# Two helices against a ribosomal RNA methyltransferase: predict each mutation

A tyrosine ring stands at the middle of this site, on a helix of the target, and side chains from both helices of the binder gather around it. The target is the ribosomal RNA large subunit methyltransferase H 1 of Thermoanaerobacter pseudethanolicus, an enzyme that methylates ribosomal RNA. Structures and outcomes here are all computed by a prediction model, not measured, and real binding may differ.

Target sequence: MKIYIIAVGKIKENYISDGIVFYLKKLRPYCEIEIKEVEEEKAPQNLSEKEKEEILRKEGERILSKIKKGSFVVSLAIEGKEIDSYKFSQFIKATFQSGYREMTFVIGGSLGLWENIKKQSHLNLSFSKMTFPHQLMRLILLEQLYLAFDGKNHL

Starting binder sequence: DDDDPDDDEMTEEEIRSFALVLRIFLRVFRGLGDIEKFRSSFFKFAKHFGFKNPRIVRSLFEKVMNE

In silico complex, binder last:
């Protein structure tokens, strides 16, 4: 089974990248994971609503160009369906049992995610109502995927 | 006590979200065998991402480390 993660922007903090590498190694026995980074638009200090929408559209078009046909698409967004680790694990298993061979998770940049991407996604999910920095969402997602495949909550 | 100006801004949701991140970092760095990096990374994360009450942040860190 194949999982794609399409994320806006680069990881700038070593402690986040260390965690990503750690979980990619842990996930290797369970699935193939490919992380695709798309360019984050530079936002001016005095960002208008029109400028925000243009940035989101540009980032969203880059995301759309990376989504493979036939993939089950999940957007991570604060306004998405709130889900805990147990329900996320059930969702992952059910999606692949239903015959999907590929899932694609989409993570927006600092301004969020283009509405058109969220509307085209099969599901919009939220792991927390708190706005996490977008770089951290990659690490959170990988940890949740590991819990889903390993079937254990080791704390 | 609550009279400290730094005490007034962490909601229950923020505390839960922060605890989630803390447990993720603990698992990562314990698995890598580098607890000192866990400590520095956690406080760097807290500072970088604007969690505002250092006493609550420190208390959560110590609670998780002692579990």
């Amino acid at each position: 089974m194949k999982i794609y993660i399409i994320a806006v922007g680069k990881i700038k903090e070593n402690y986040i990248s260390d965690g990503i590498v750690f979980y990619l190694k842990k996930l290797r026995p369970y699935c193939e994971i490919e992380i695709k980074e798309v360019e984050e638009e530079k936002a001016p200090q005095n960002l208008s609503e029109k400028e925000k929408e243009e940035i989101l559209r540009k980032e969203g078009e880059r995301i759309l160009s990376k989504i493979k046909k036939g993939s089950f698409v999940v957007s991570l967004a604060i306004e998405g369906k709130e889900i805990d680790s147990y329900k996320f694990s059930q969702f992952i298993k059910a999606t692949f049992q239903s015959g999907y061979r590929e899932m694609t998770f989409v993570i927006g940049g600092s301004l969020g995610l283009w509405e058109n991407i969220k509307k085209q996604s099969h599901l919009n999910l939220s792991f927390s109502k708190m706005t996490f920095p977008h770089q951290l969402m990659r690490l959170i997602l990988l940890e949740q995927l590991y819990l889903a495949f390993d079937g254990k909550n080791h704390l | 006590d609550d009279d400290d100006p730094d005490d007034d801004e962490m909601t229950e949701e923020e505390i839960r979200s922060f605890a989630l991140v803390l447990r993720i970092f603990l698992r990562v760095f314990r698995g890598l065998g580098d607890i000192e990096k866990f400590r520095s990374s956690f406080f760097k994360f807290a500072k970088h991402f604007g969690f505002k009450n250092p006493r609550i942040v420190r208390s959560l860190f110590e609670k998780v480390m002692n579990e």

The tyrosine is target Y15. Its helix also offers D18, G19, F22 and Y23. A second target helix supplies L136, L139, I140, E143 and Q144, and a loop adds M130, F132 and P133. The surface is thus largely nonpolar, with acidic D18 and E143 among the exceptions.

In the starting design, binder helix 1 lays V21, I24, F25, V28, F29 and L32 along this surface. Helix 2 adds S41, K44, F45 and F49, while its K37 forms a salt bridge with target D18. Each design below changes the running best, which at first is this starting binder. Try to answer before reading on.

## F29I

Binder F29, on helix 1, rests against target Y15 and D18. The mutation replaces its aromatic ring with a smaller, branched nonpolar chain. What consequence does F29I have for the predicted binding of the binder to the target?

Result: Predicted binding becomes weaker, and the running best is unchanged. The model finds no reliable placement for I29. A likely reason is the loss of the aromatic ring beside Y15, which isoleucine cannot replace.

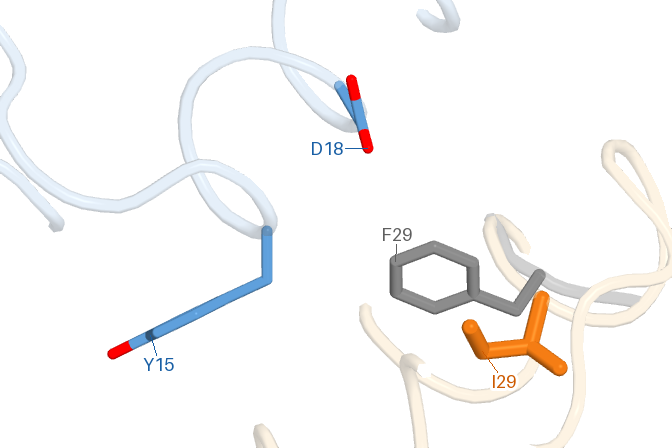
Close-up of F29I, with the old side chain in gray, the new one in orange, and target Y15 and D18 in blue. Each close-up shows one of several predicted models, with close polar atoms joined by dashes; the text counts only contacts that most of the models share.

## S17G

Binder S17, near the start of helix 1, hydrogen-bonds to target S128 and touches M130 and F132. Glycine removes the whole side chain. Could you check whether S17G is predicted to give the target a stronger partner than the running best?

Result: No, a roughly equivalent one is predicted, so the running best stays. G17 keeps only slight contact with S128, M130 and F132. The lost hydrogen bond has no visible cost, perhaps because this small side chain contributes little overall.

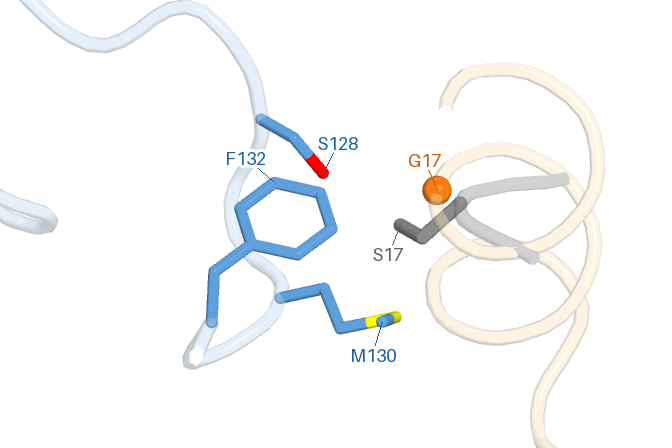
Close-up of S17G with target S128, M130 and F132.

## V28R

Binder V28, in the middle of helix 1, packs against target G19, F22 and Y23. The mutation puts a long, positively charged side chain there. Which direction does the predicted affinity for the target move with V28R?

Result: Downward, and V28 is kept. The position of R28 is left uncertain by the model. The likely problem is a bulky charge in place of a compact nonpolar group that sits against two aromatic residues.

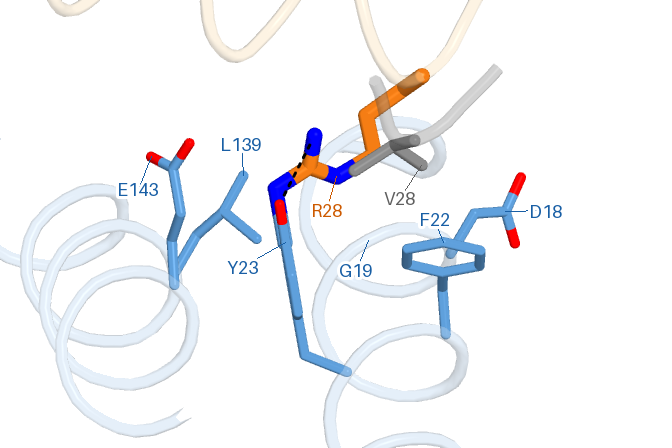
Close-up of V28R with target D18, G19, F22, Y23, L139 and E143.

## I24W

Binder I24, one helical turn before V28, packs on target L139, I140 and E143. Tryptophan is still largely nonpolar but much larger. Is the I24W variant predicted to bind the target less well than the running best?

Result: Yes, less well, so I24 remains. W24 has no well-defined position in the model. Size is the probable reason: the spot that holds isoleucine may not have room for a double ring.

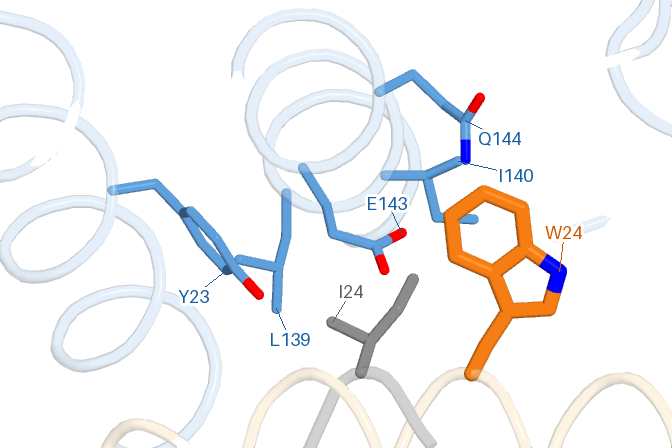
Close-up of I24W with target Y23, L139, I140, E143 and Q144.

## R27L

Binder R27, on helix 1, has only loose contact with its target neighbours: F22, Y23, E143, L147, N153, H154 and L155. Leucine removes the positive charge. Answer with up, down, or flat: how is R27L predicted to affect binding?

Result: Down, and the running best does not change. L27 is not placed with confidence. A plausible reason is that arginine's positive charge suits nearby acidic E143, while leucine offers it nothing.

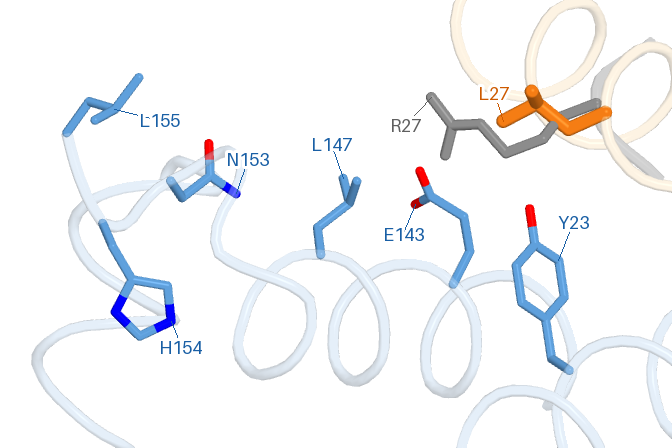
Close-up of R27L with target Y23, E143, L147, N153, H154 and L155.

## L20Y

Binder L20, on helix 1, makes no lasting contact with the target. Tyrosine adds an aromatic ring and a hydroxyl group. Tag the L20Y variant, as predicted, with one of: better, worse, tie.

Result: Better, by prediction, and L20Y joins the running best. Y20 now packs on target I140 and hydrogen-bonds to E143 and Q144. Elsewhere, binder E13 loses its hydrogen bond to the backbone of target K129. The gain probably reflects a side chain that is both aromatic and polar meeting a patch that is partly nonpolar and partly polar.

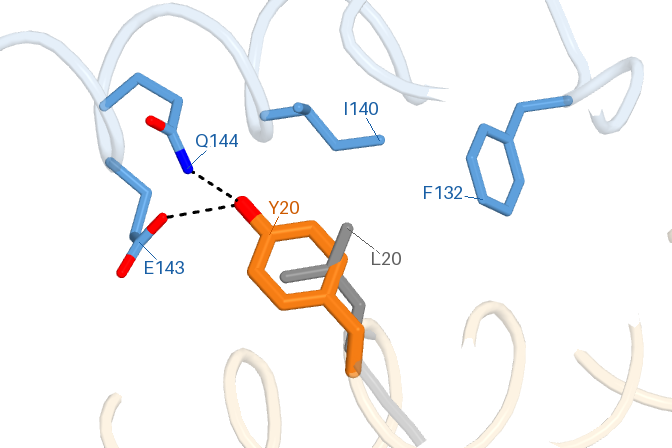
Close-up of L20Y with target F132, I140, E143 and Q144.

## Y20S and V28M

Two mutations arrive together. Binder Y20 packs on target I140 and hydrogen-bonds to E143 and Q144, and serine is far smaller. Binder V28 packs on G19, F22 and Y23, and methionine is longer and more flexible. What consequence does the pair have for predicted binding?

Result: Predicted binding becomes much weaker, and neither mutation is kept. The model settles on no position for S20 or M28. Serine lacks the ring that covered I140, which may explain part of the drop, but the two effects cannot be separated here.

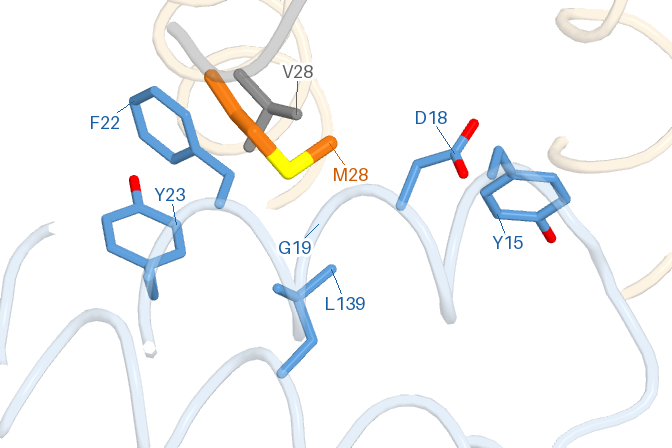
Close-up of V28M with target Y15, D18, G19, F22, Y23 and L139.

## F45L

Binder F45, on helix 2, packs on target Y15 and L136. The mutation exchanges an aromatic ring for a smaller nonpolar side chain. Could you check whether F45L is predicted to make a stronger partner for the target than the running best?

Result: Yes, a stronger partner is predicted, and F45L is carried forward. L45 still packs on both Y15 and L136, and binder F49 now reaches L136 as well. It may be that leucine is nonpolar enough for this spot, while its smaller size leaves more of L136 to F49.

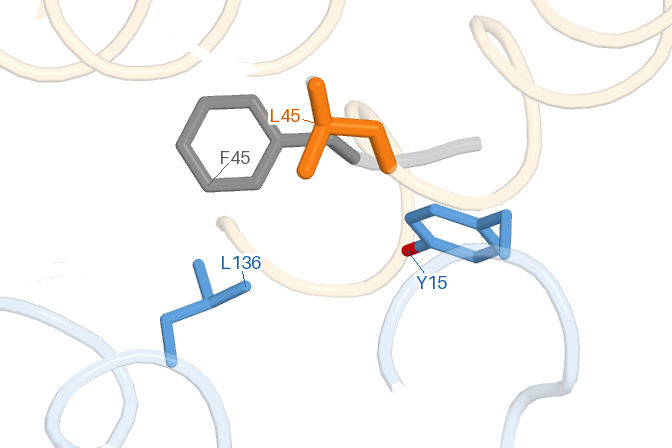
Close-up of F45L with target Y15 and L136.

## V28I and F29N

Two neighbours on helix 1 change together. Binder V28 packs on target G19, F22 and Y23, and isoleucine is slightly larger. Binder F29 packs on Y15 and D18, and asparagine is small and polar. Which direction does the predicted affinity move with V28I and F29N?

Result: Downward, and both mutations are dropped. I28 keeps all of valine's contacts and adds L139, but N29 has no lasting contact, and binder L32 loses its packing on F22. The lost aromatic contact with Y15 is a reasonable suspect, though the pair does not isolate it.

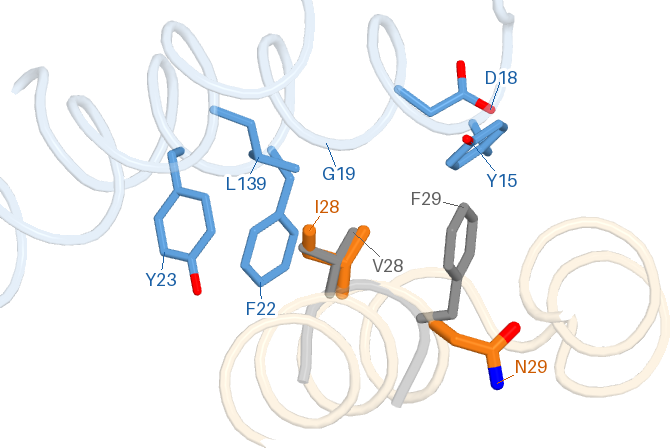
Close-up of V28I and F29N with target Y15, D18, G19, F22, Y23 and L139.

## E13Q

Binder E13, near the start of helix 1, is in light contact with target M130. Glutamine is similar in size but uncharged. Is the E13Q variant predicted to bind the target less well than the running best?

Result: No, about as well, so E13 stays. Q13 has the same light contact with M130. With so little contact before or after, the charge at this position probably matters little.

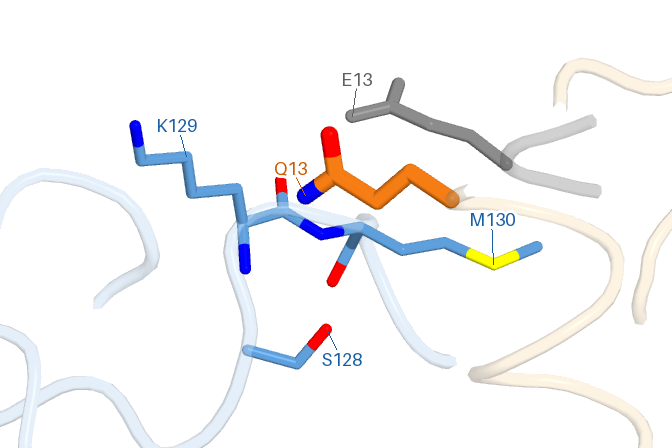
Close-up of E13Q with target S128, K129 and M130.

## V28H

Binder V28 again packs on target G19, F22 and Y23. Histidine brings a polar ring. Answer with up, down, or flat: how is V28H predicted to affect binding?

Result: Down, and by a wide margin; V28 is kept. The model is unsure where H28 goes. A larger, polar ring is probably a poor substitute for a small nonpolar side chain here.

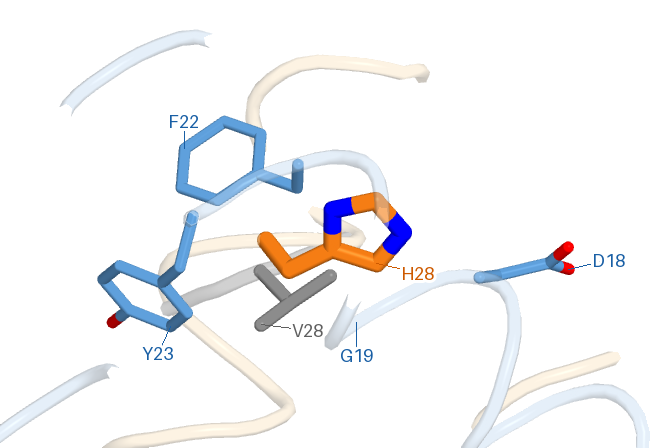
Close-up of V28H with target D18, G19, F22 and Y23.

## L45D

Binder L45, the leucine now on helix 2, packs on target Y15 and L136. Aspartate is about as bulky but negatively charged. Tag the L45D variant, as predicted, with one of: better, worse, tie.

Result: Worse, and far worse, by prediction; L45 remains. D45 hydrogen-bonds to target Y15 but lies close to target E13, which has the same charge. Binder Y20, F38 and F49 each gain a contact, while F49 loses F132. Charge repulsion and the loss of nonpolar packing probably outweigh these gains.

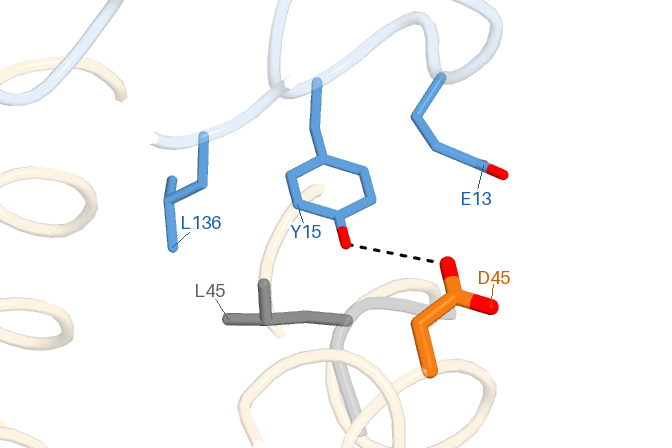
Close-up of L45D with target E13, Y15 and L136.

## H48L

Binder H48, on helix 2, packs on target P133. The mutation replaces a polar ring with a nonpolar chain. What consequence does H48L have for predicted binding?

Result: Predicted binding becomes stronger, and H48L joins the running best. L48 packs on P133 and also on L136, and binder E13 now packs on M130. A nonpolar side chain probably suits these two nonpolar neighbours better than histidine does.

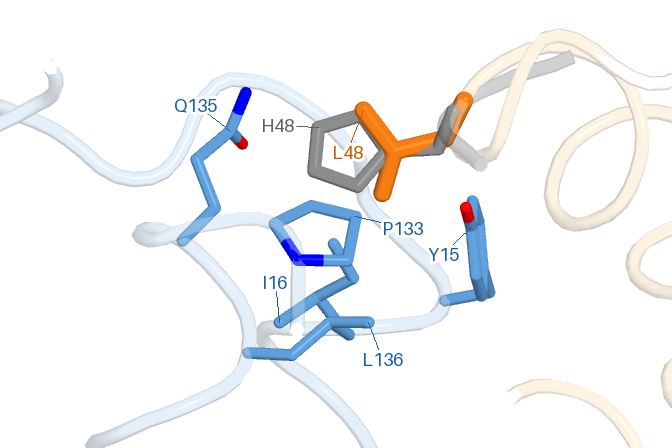
Close-up of H48L with target Y15, I16, P133, Q135 and L136.

## S17A

Binder S17 now packs on target M130 and F132. Alanine is close in size but lacks the hydroxyl. Could you check whether S17A is predicted to give the target a stronger partner than the running best?

Result: No, a nearly equivalent one is predicted, and S17 stays. A17 touches the same two residues. The hydroxyl seems to add little here, which agrees with the earlier glycine result.

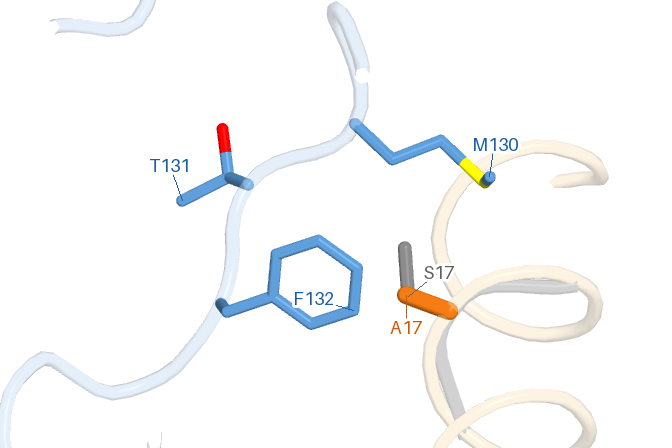
Close-up of S17A with target M130, T131 and F132.

## R16E and A19L

Two more helix 1 mutations come together. Binder R16 only grazes target M130, and glutamate reverses its charge. Binder A19 has no lasting target contact, and leucine is larger and more nonpolar. Which direction does the predicted affinity move with R16E and A19L?

Result: Upward, and both mutations are carried forward. E16 still only grazes M130, and L19 has no lasting contact. The contacts do not explain the gain, nor show which mutation matters.

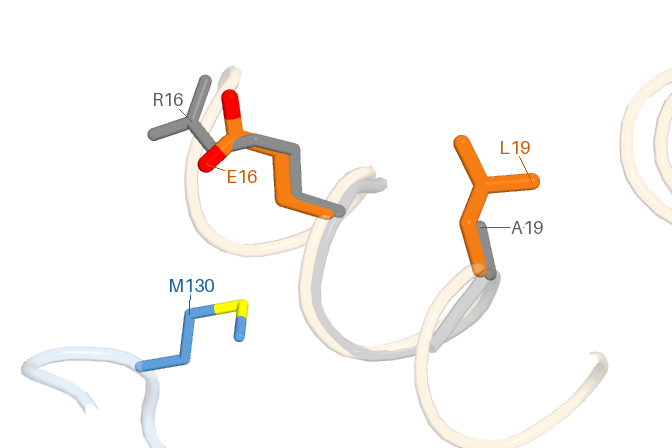
Close-up of R16E and A19L with target M130.

## S41A and N53S

Binder S41, on helix 2, packs on target Y15, and alanine removes its hydroxyl. Binder N53, in a loop, makes no steady target contact, and serine is smaller. Is this variant predicted to bind less well than the running best?

Result: Yes, less well, so both mutations are left out. A41 still packs on Y15 and S53 still has no steady contact, but the backbone of binder L45 loses its hydrogen bond to Y15. That loss may contribute, though neither mutation can be singled out.

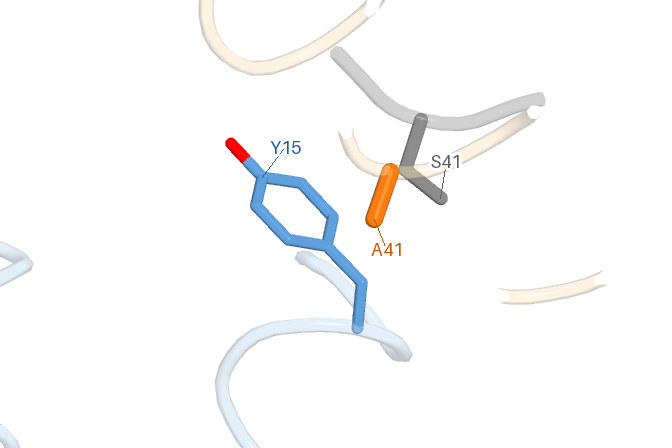
Close-up of S41A with target Y15.

## The overall best

The best design carries L20Y, F45L, H48L, R16E and A19L. It is predicted to be far better than the starting binder, with a confidently modelled interface.

Final binder sequence: DDDDPDDDEMTEEEIESFLYVLRIFLRVFRGLGDIEKFRSSFFKLAKLFGFKNPRIVRSLFEKVMNE

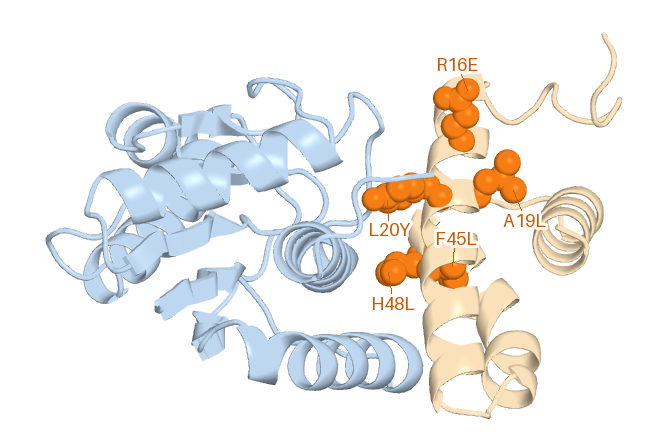
The whole final complex, with the target in pale blue, the binder in pale orange, and the side chains that differ from the start as orange spheres.

## What this target wants from a binder

The predictions favor a nonpolar stripe along helix 1. Position 28 wants a compact nonpolar side chain against G19, F22 and Y23: arginine and histidine both fare worse there. Methionine and isoleucine also appear in weaker designs, but each came with a second mutation, so their own effects remain open. Position 29 favors phenylalanine beside Y15, since isoleucine alone is worse and asparagine, tested in a pair, loses the contact. At position 24, isoleucine is preferred to bulky tryptophan.

Around that stripe, polar groups help where they have a partner. Tyrosine at position 20 meets I140, E143 and Q144, and arginine at position 27, which forms a salt bridge with E143 in the final model, is preferred to leucine. K37 keeps its salt bridge with D18, though no mutation tests it.

On helix 2, leucine suits positions 45 and 48, facing Y15, L136 and P133. Avoid a negative charge at 45, near target E13. Positions 13 and 17 tolerate the changes tried. The gain from R16E with A19L, and the loss from S41A with N53S, remain unassigned until each mutation is tested alone.